# Antibody Fv design against a Shewanella DUF4144 family protein

Target, the DUF4144 family protein: MTTAPKNELTDVCWPALWLAAQADELVVVEDLHDLIALAGEQYRLVNVADRLIDSQLQQWCWQDNAWLHQPARCTLVELTEHFRRHAALCNVCCLEKLTFPDFTTLINTLKSID

Starting Fv, each chain numbered sequentially: VH: QVQLKESGPGLVAPSQSLSITCTVSGFSLTSFSINWVRQPPEKGLEWLGMITSSGSTDYNSALKSRLSITKDNSKSQVFLKMNSLQTDDTARYYCAMEYLENIFIYWGQGTLVTVSA VL: NIMMTQSPSSLAVSAGEKVTMSCKSSQSLLDEDLNVNLLAWYQQKPGQSPKLLIYWESSRYSGVPDRFTGSGSGTDFTLTINSVQTEDLAVYYCHQSYDGNTFGGGTKLEIK

Backbone model:
Amino acid sequence: MTTAPKNELTDVCWPALWLAAQADELVVVEDLHDLIALAGEQYRLVNVADRLIDSQLQQWCWQDNAWLHQPARCTLVELTEHFRRHAALCNVCCLEKLTFPDFTTLINTLKSID
Amino acid sequence: QVQLKESGPGLVAPSQSLSITCTVSGFSLTSFSINWVRQPPEKGLEWLGMITSSGSTDYNSALKSRLSITKDNSKSQVFLKMNSLQTDDTARYYCAMEYLENIFIYWGQGTLVTVSA
Amino acid sequence: NIMMTQSPSSLAVSAGEKVTMSCKSSQSLLDEDLNVNLLAWYQQKPGQSPKLLIYWESSRYSGVPDRFTGSGSGTDFTLTINSVQTEDLAVYYCHQSYDGNTFGGGTKLEIK
């Protein structure tokens, strides 16, 4: 009877990054419980078109009250551009030279500047 | 801040229709589903139905013939209509925001509806 | 239709005591994709709206004190309050969301 989509979070490789659709903020999400805790504390409510990017660069989009797995992967180039925008809020210099060899290095760097 | 607030008629005569409005703030109805739950005085909770962010609905099968849930995303309002009221429909009516796998994390304060001749 | 049966219907204990209450479902609530049981516990204090305590059988919601513990086996689920506080006076409801939505009848906890 219900036609609502179901969350497709079974295959997320944690940790992940929550990318706001309308802002420069990146939020580290350590596991599925962390995703719920962030919404429930009113610190970060999900919006339509927000994305979740896992450690294998798989991505999900929030729509229709669910995290829906997307067929295309995110690229490290795109994710690095998002990182640079976030880091600019923290006054990190030399952002145009900032590159990462992999997701793990990117997320560890993000944790260090937050 | 996330808030949900129910507004209803208070007192309704039997056989008439009930209309309750849930007004939300702090989130978009295009992002979250809204569920309706009622509680008769001194009794337990009963799920009535829901409307998804996309507008699809589902209802408690025992009450489905009498219920209709609609919404207006631009006004941040969800509407519950119930027909053919009887005295055992007297209850406090709640709306609640659903997140991940039907977890109801934010609730309104509820509105009391008394069905009495 | 999934039936949810709670017991006892009420109980009274002294502050500091351990409380256990039961919830039984008429069928499995296991979501095989997430490997969790879709069972939640809600607390309703007098005059208040329900508040989420436990989701997915055993996961404590944000801000819920660690004295609240959810557990289960098969279709039998338990809410435990390890050392009851006076503010725990409430009715506790279990809720299944595996197929539709069903609340249990509630367990009323009173503090002596």
């Amino acid at each position: 009877m219900t036609t609502a989509p179901k969350n497709e979070l079974t295959d997320v490789c944690w940790p992940a990054l929550w990318l706001a659709a309308q802002a420069d903020e990146l939020v580290v999400v350590e596991d599925l419980h962390d995703l719920i805790a962030l919404a429930g504390e009113q610190y970060r409510l999900v919006n339509v078109a927000d994305r979740l990017i896992d450690s294998q660069l798989q991505q999900w989009c929030w729509q229709d009250n669910a995290w829906l797995h997307q067929p295309a992967r995110c690229t490290l180039v795109e994710l690095t551009e998002h990182f640079r925008r976030h880091a600019a809020l923290c006054n990190v210099c030399c952002l145009e030279k900032l590159t990462f060899p992999d997701f793990t290095t990117l997320i560890n760097t993000l944790k260090s500047i937050d | 801040q996330v808030q949900l607030k129910e507004s209803g008629p208070g007192l309704v005569a039997p056989s008439q229709s009930l209309s309750i409005t849930c007004t939300v703030s702090g989130f978009s109805l295009t992002s979250f589903s809204i569920n309706w739950v009622r509680q008769p005085p001194e009794k337990g909770l009963e799920w009535l139905g829901m409307i998804t962010s996309s507008g699809s609905t589902d209802y408690n099968s025992a009450l489905k013939s009498r219920l209709s849930i609609t919404k207006d995303n631009s006004k941040s309002q969800v509407f519950l209509k119930m027909n053919s009221l009887q005295t055992d429909d007297t209850a406090r009516y709640y709306c609640a925001m659903e997140y991940l796998e039907n977890i109801f994390i934010y609730w309104g304060q509820g509105t009391l509806v008394t069905v009495s001749a | 239709n999934i039936m949810m049966t709670q017991s006892p219907s009420s109980l009274a204990v002294s502050a500091g005591e351990k409380v256990t209450m039961s919830c039984k479902s008429s069928q499995s609530l296991l979501d095989e994709d997430l490997n969790v049981n879709l069972l939640a516990w809600y607390q309703q204090k007098p005059g208040q709206s329900p508040k989420l305590l436990i989701y997915w059988e055993s996961s404590r919601y944000s801000g819920v004190p660690d004295r609240f513990t959810g557990s289960g086996s098969g279709t039998d689920f338990t809410l435990t309050i390890n050392s009851v506080q006076t503010e725990d006076l409430a009715v506790y409801y279990c809720h299944q969301s595996y197929d539709g939505n069903t609340f249990g009848g509630g367990t009323k906890l009173e503090i002596k």

All structures and outcomes here were computed, not measured in experiments.

## Trial 1

After heavy-chain p.Ser31Tyr + p.Phe32Tyr, the binder was predicted to bind more tightly. Tyr31 preserved the serine's hydrogen bonds and added ring packing against target Val46, Asn47, Val48 and Trp62. Tyr32 packed as the phenylalanine had, on target Leu45, Val46 and Trp62, and gained a hydrogen bond to the Val46 backbone. These additions apparently outweighed two lost hydrogen bonds to target Asn65, and this became the current lead.

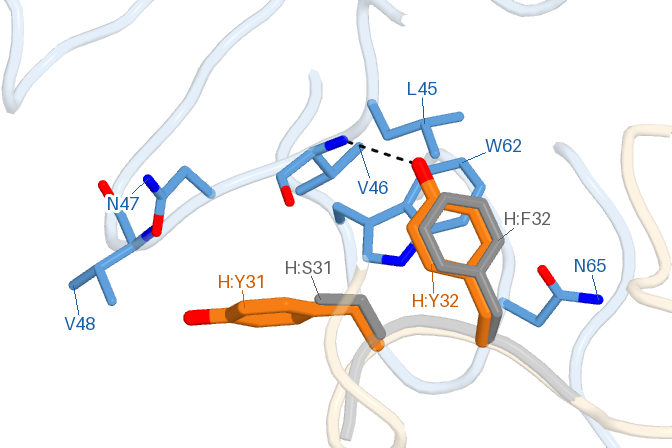
Heavy-chain p.Ser31Tyr + p.Phe32Tyr, with old side chains gray, new ones orange, and target residues, including Val46 and Trp62, blue. Throughout, dashed lines are the polar contacts of just the one model drawn; the discussion ignores those that don't recur across predictions.

## Trial 2

With heavy-chain p.Tyr31Ser + p.Tyr99Gly in place, the binder fell far below the current lead in predicted binding. No reliable pose emerged. Tyr31's new packing was surrendered, along with the Tyr99 ring that had covered target Ile36, Ala39 and Trp62. Glycine probably left a cavity and loosened CDR-H3.

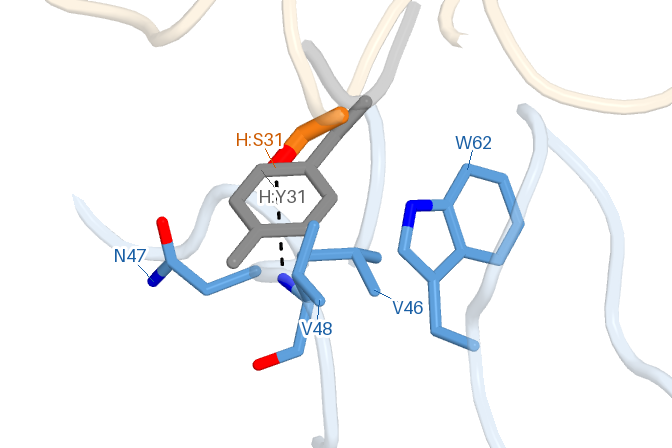
Heavy-chain p.Tyr31Ser beside target Val46, Asn47, Val48 and Trp62.

## Trial 3

Next came heavy-chain p.Ile105Asn + light-chain p.Leu34Asn, which badly hurt predicted binding. Ile105 had only grazed target Ile36, Ala39 and Gly40, and Leu34 target Thr10 and Leu32. Polar amides may have suited these largely nonpolar surroundings poorly, but the complex could not be modelled with confidence.

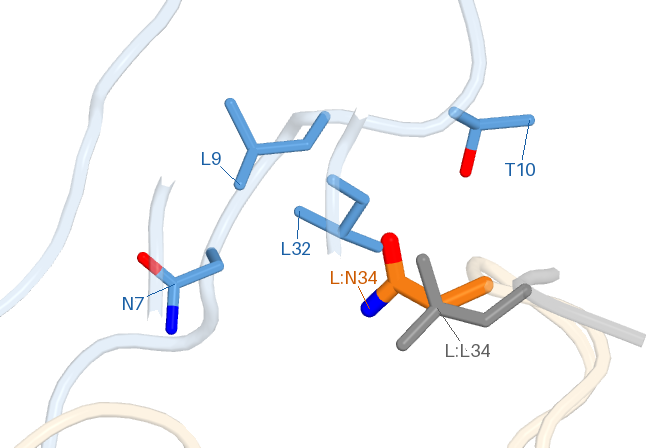
Light-chain p.Leu34Asn near target Thr10 and Leu32.

## Trial 4

Against the current lead, heavy-chain p.Gly26Gln + p.Ser33His was predicted to be better. Position 26 remained at the fringe of target Leu45. Ser33 had scarcely reached target Asn65, whereas the larger, polar histidine ring packed on both Asp64 and Asn65, making it the likelier contributor. Heavy-chain Tyr31 and Asp58 also gained hydrogen bonds to the target backbone. Both replacements were carried forward.

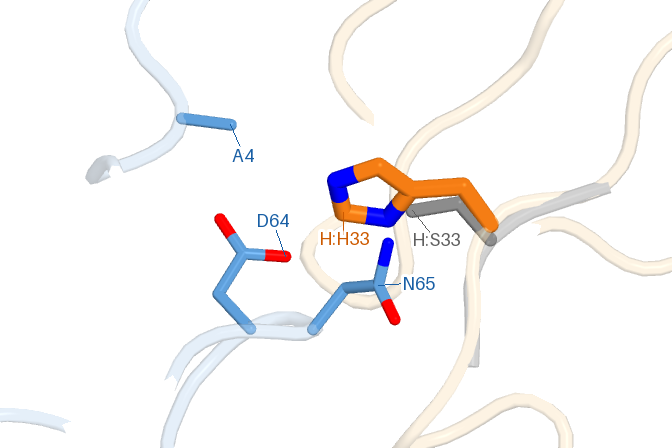
Heavy-chain p.Ser33His beside target Asp64 and Asn65.

## Trial 5

After heavy-chain p.Ile105Ala + light-chain p.Asp33Thr, the binder was expected to bind far more loosely. Ile105 had by then settled against target Ala39, while Asp33 only brushed target Thr10. Shortening the isoleucine plausibly removed nonpolar support, although without a dependable pose the lost charge could not be discounted.

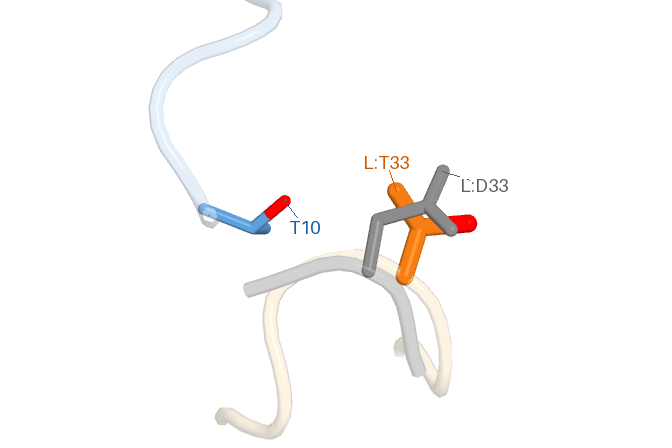
Light-chain p.Asp33Thr near target Thr10, laid onto the earlier design's pose.

## Trial 6

With heavy-chain p.Glu101Asp + light-chain p.Leu34Phe + p.Asn35Lys in place, the binder greatly underperformed the current lead in the prediction. Its placement became uncertain. Glu101 had hydrogen-bonded to both the side chain and backbone of target Asn7, and aspartate, one carbon shorter, may have fallen short. Leu34 had made marginal contact and Asn35 nothing steady, so contacts said little about their share.

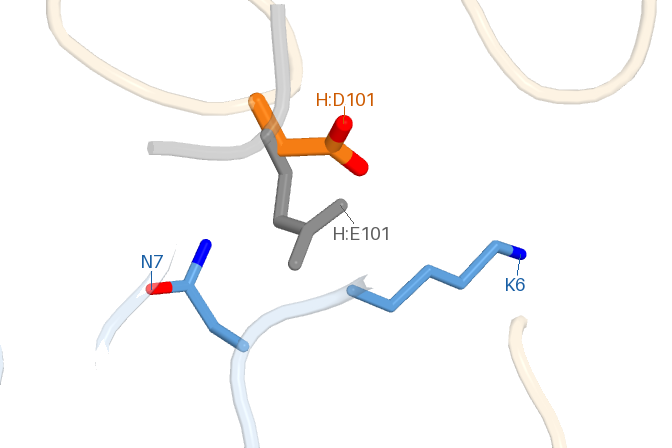
Heavy-chain p.Glu101Asp near target Lys6 and Asn7, laid onto the earlier design's pose.

## Trial 7

Heavy-chain p.Tyr32Leu + p.His33Lys + p.Leu100Phe severely weakened predicted binding. Leucine could not supply Tyr32's hydrogen bond to target Val46, and flexible lysine replaced the ring lying on target Asp64 and Asn65. Phenylalanine may have crowded the space Leu100 had filled among target Asn7, Ile36 and Trp62. No trustworthy pose remained to distinguish these possibilities.

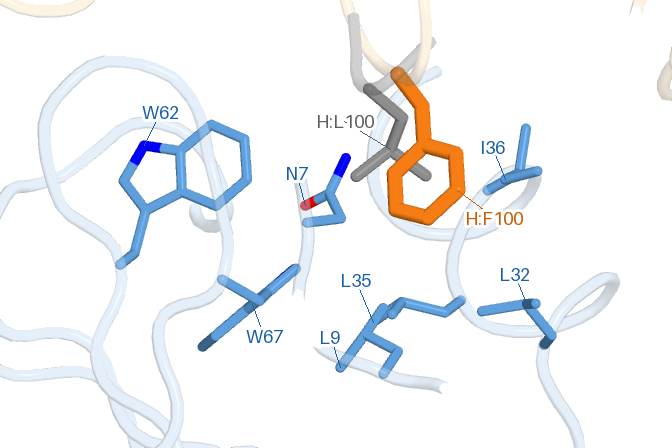
Heavy-chain p.Leu100Phe among target Asn7, Ile36 and Trp62.

## Trial 8

Compared with the current lead, heavy-chain p.Tyr32Leu + p.Tyr99Phe + p.Glu101Tyr came out far worse in the calculation. The binding mode was unresolved. Position 99 kept a ring, but Tyr32's ring and hydroxyl were gone, as was the carboxylate that had engaged target Asn7. Losing polar anchors in two loops may have been too costly.

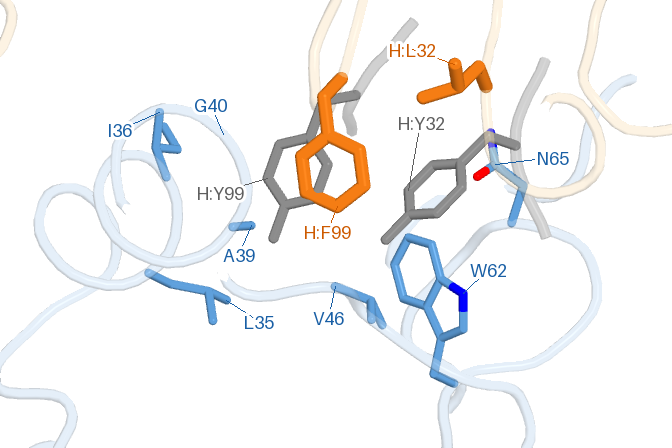
Heavy-chain p.Tyr99Phe + p.Tyr32Leu near target Ile36, Ala39, Val46 and Trp62.

## Trial 9

After heavy-chain p.Ser56Thr + p.Ile105Val, much looser binding was predicted. No convincing pose was found. Ser56 had hardly met target Thr3, and valine removed just one carbon from the residue against target Ala39, so the contacts did not explain so large a drop. Still, all three variants lacking Ile105 had fared badly, suggesting a need for its size and shape.

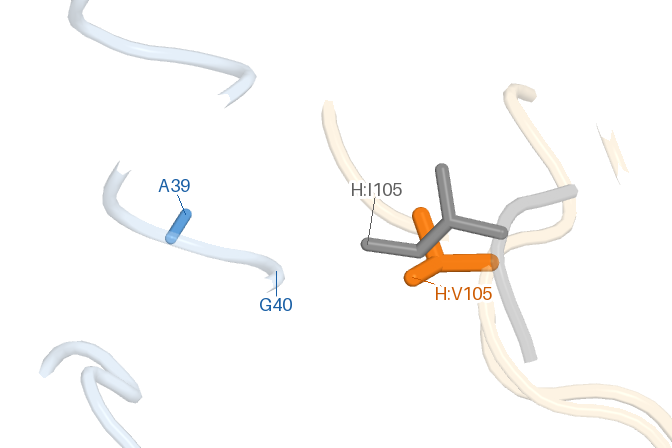
Heavy-chain p.Ile105Val beside target Ala39 and Gly40.

## Trial 10

With heavy-chain p.Phe27Tyr + light-chain p.Tyr55Phe in place, the binder trailed the current lead by a wide predicted margin. The model could not settle on a pose. One replacement added a hydroxyl to a ring packed on target Leu45. The other removed the hydroxyl from framework Tyr55, which had packed on target His33 and Ile36 and hydrogen-bonded to the histidine. Either could have been responsible.

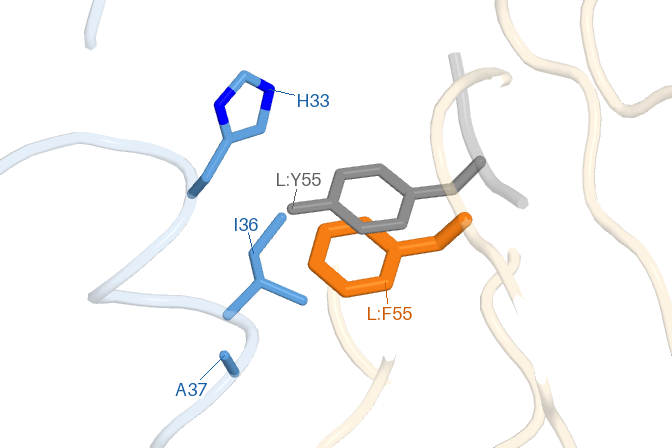
Light-chain p.Tyr55Phe beside target His33 and Ile36.

## Trial 11

Then came light-chain p.Tyr61Ala + p.Ser62Gly, which sharply reduced predicted binding. Tyr61 had packed on target Ile36, but alanine made no steady contact. Ser62 had packed on target Ala37 and Glu41 and hydrogen-bonded to the glutamate, which glycine merely skimmed. Trimming both apparently released CDR-L2 from the target helix.

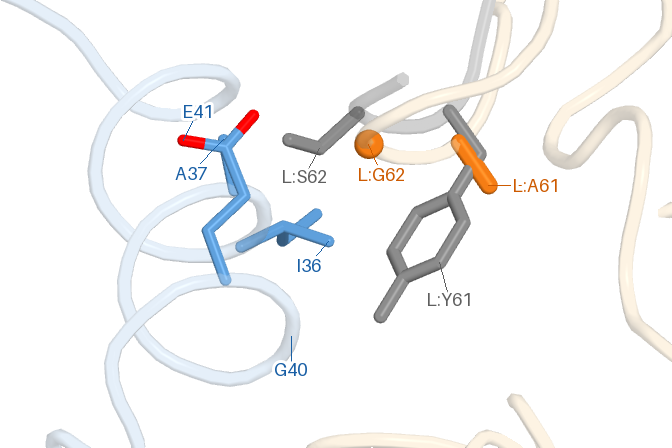
Light-chain p.Ser62Gly + p.Tyr61Ala beside target Ile36, Ala37, Gly40 and Glu41.

## Trial 12

Relative to the current lead, heavy-chain p.Tyr31Ser + p.Thr52Asn was predicted to be much worse. It yielded no credible pose. Serine again gave up the ring against target Val46 through Val48 and Trp62, while asparagine replaced a threonine packed on target Thr2. The starting design had docked with Ser31, so that reversion may not have been the whole cause.

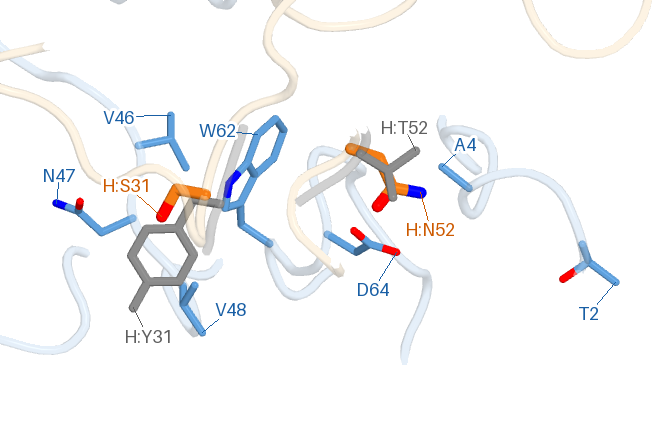
Heavy-chain p.Tyr31Ser + p.Thr52Asn near target Thr2, Val46 and Trp62.

## Trial 13

After heavy-chain p.Thr57Ile + light-chain p.Tyr55Arg + p.Asp99Ser, the binder was expected to hold far more weakly. Thr57 and Asp99 had made only glancing contact with target Thr2 and Met1, respectively. The pose was indeterminate, but suspicion fell on the arginine, which substituted a flexible cation for the ring against target His33 and Ile36.

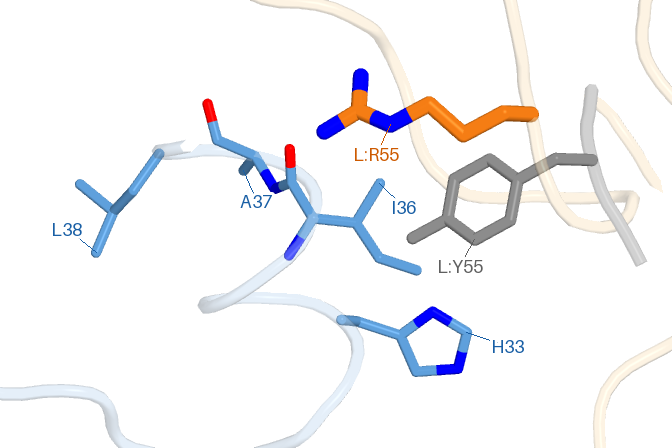
Light-chain p.Tyr55Arg beside target His33 and Ile36.

## Trial 14

With heavy-chain p.Ser53Ala + p.Asp58Glu + light-chain p.Leu34Phe in place, the binder outperformed the current lead in predicted binding. Ala53 traded a side-chain hydrogen bond to target Asp64 for packing, keeping its backbone bond. The longer Glu58 packed on target Thr2 as well as Met1, its hydrogen bond moving from the Met1 backbone to that of Thr2. Phe34 spread across target Lys6, Asn7, Leu9, Thr10 and Leu32, a patch leucine had hardly reached.

Heavy-chain Tyr31 and Tyr99 stopped packing on target Val48 and Trp62, respectively, but all three replacements were carried forward. Phe34 had also appeared in trial 6, suggesting that its companions caused that loss.

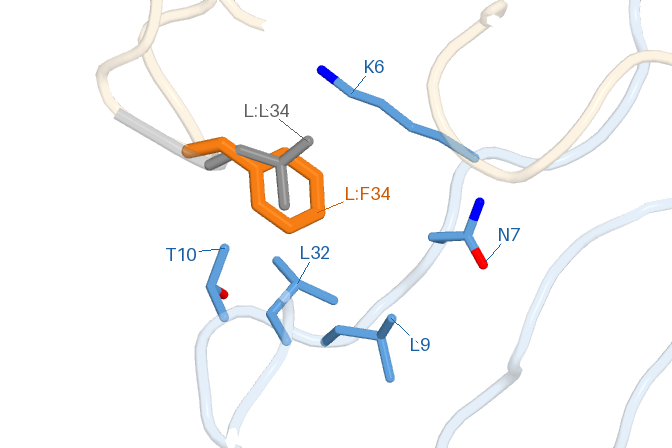
Light-chain p.Leu34Phe among target Lys6, Asn7, Leu9, Thr10 and Leu32.

## Trial 15

Light-chain p.Tyr55Arg + p.Tyr98Phe was very damaging to predicted binding. The complex had no well-defined pose. Tyr98 had been peripheral, just reaching target Met1, so Tyr55 was again the likelier loss. Taken with trials 10 and 13, this suggested that target His33 and Ile36 favored a ring and hydroxyl together.

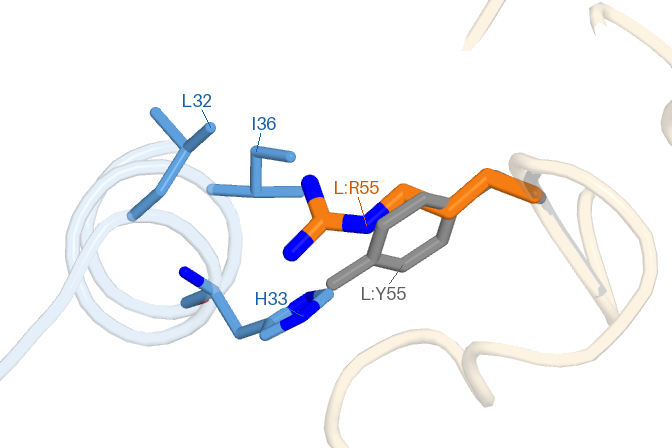
Light-chain p.Tyr55Arg near target Leu32, His33 and Ile36, laid onto the earlier design's pose.

## Trial 16

Set against the current lead, heavy-chain p.Tyr31Gly + p.Tyr106Arg was computed to be far worse. Gly31 retained backbone hydrogen bonds to target Trp62 and Asn65 but lost all the ring packing. Tyr106 had packed on target Tyr43 and hydrogen-bonded to the Ala39 and Gly40 backbone, whereas arginine only grazed Gly40. The salt bridges from light-chain Asp31 and Asp33 to target Lys6 also vanished, suggesting a disturbance across the interface.

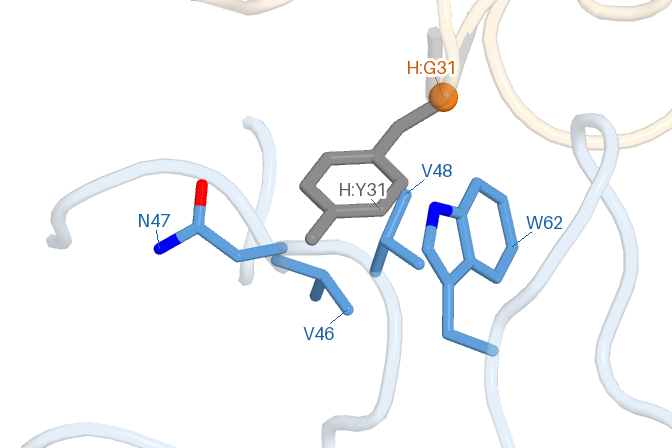
Heavy-chain p.Tyr31Gly beside target Val46, Asn47, Val48 and Trp62.

## What the target favored

The best design came from trial 14: VH: QVQLKESGPGLVAPSQSLSITCTVSQFSLTYYHINWVRQPPEKGLEWLGMITASGSTEYNSALKSRLSITKDNSKSQVFLKMNSLQTDDTARYYCAMEYLENIFIYWGQGTLVTVSA VL: NIMMTQSPSSLAVSAGEKVTMSCKSSQSLLDEDFNVNLLAWYQQKPGQSPKLLIYWESSRYSGVPDRFTGSGSGTDFTLTINSVQTEDLAVYYCHQSYDGNTFGGGTKLEIK

It carried heavy-chain p.Gly26Gln + p.Ser31Tyr + p.Phe32Tyr + p.Ser33His + p.Ser53Ala + p.Asp58Glu + light-chain p.Leu34Phe, and was predicted, with a confidently modelled interface, to bind far better than the start.

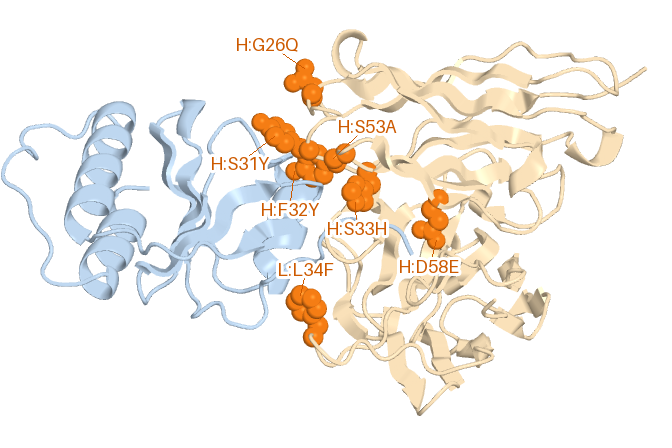
The final complex, with the target pale blue, the binder pale orange, and side chains differing from the start as orange spheres.

Replacements always came in groups, so individual preferences remained inferences. The predictions favored aromatic coverage: heavy-chain Tyr31 and Tyr32 over target Val46 and Trp62, heavy-chain His33 against target Asp64 and Asn65, and light-chain Phe34 near the target's N-terminal loop. The target helix around Ile36 and Ala39 called for bulky, largely nonpolar partners, namely heavy-chain Tyr99, Leu100 and Ile105 and light-chain Tyr55, Trp56 and Tyr61.

Around that core, the predictions favored polar groups of the right reach: heavy-chain Glu58 at target Thr2, Glu101 at target Asn7 and Tyr106 at the helix backbone, with light-chain Asp31 and Asp33 at target Lys6. They argued against shrinking packed side chains, shortening Glu101, or exchanging interface tyrosines for arginine.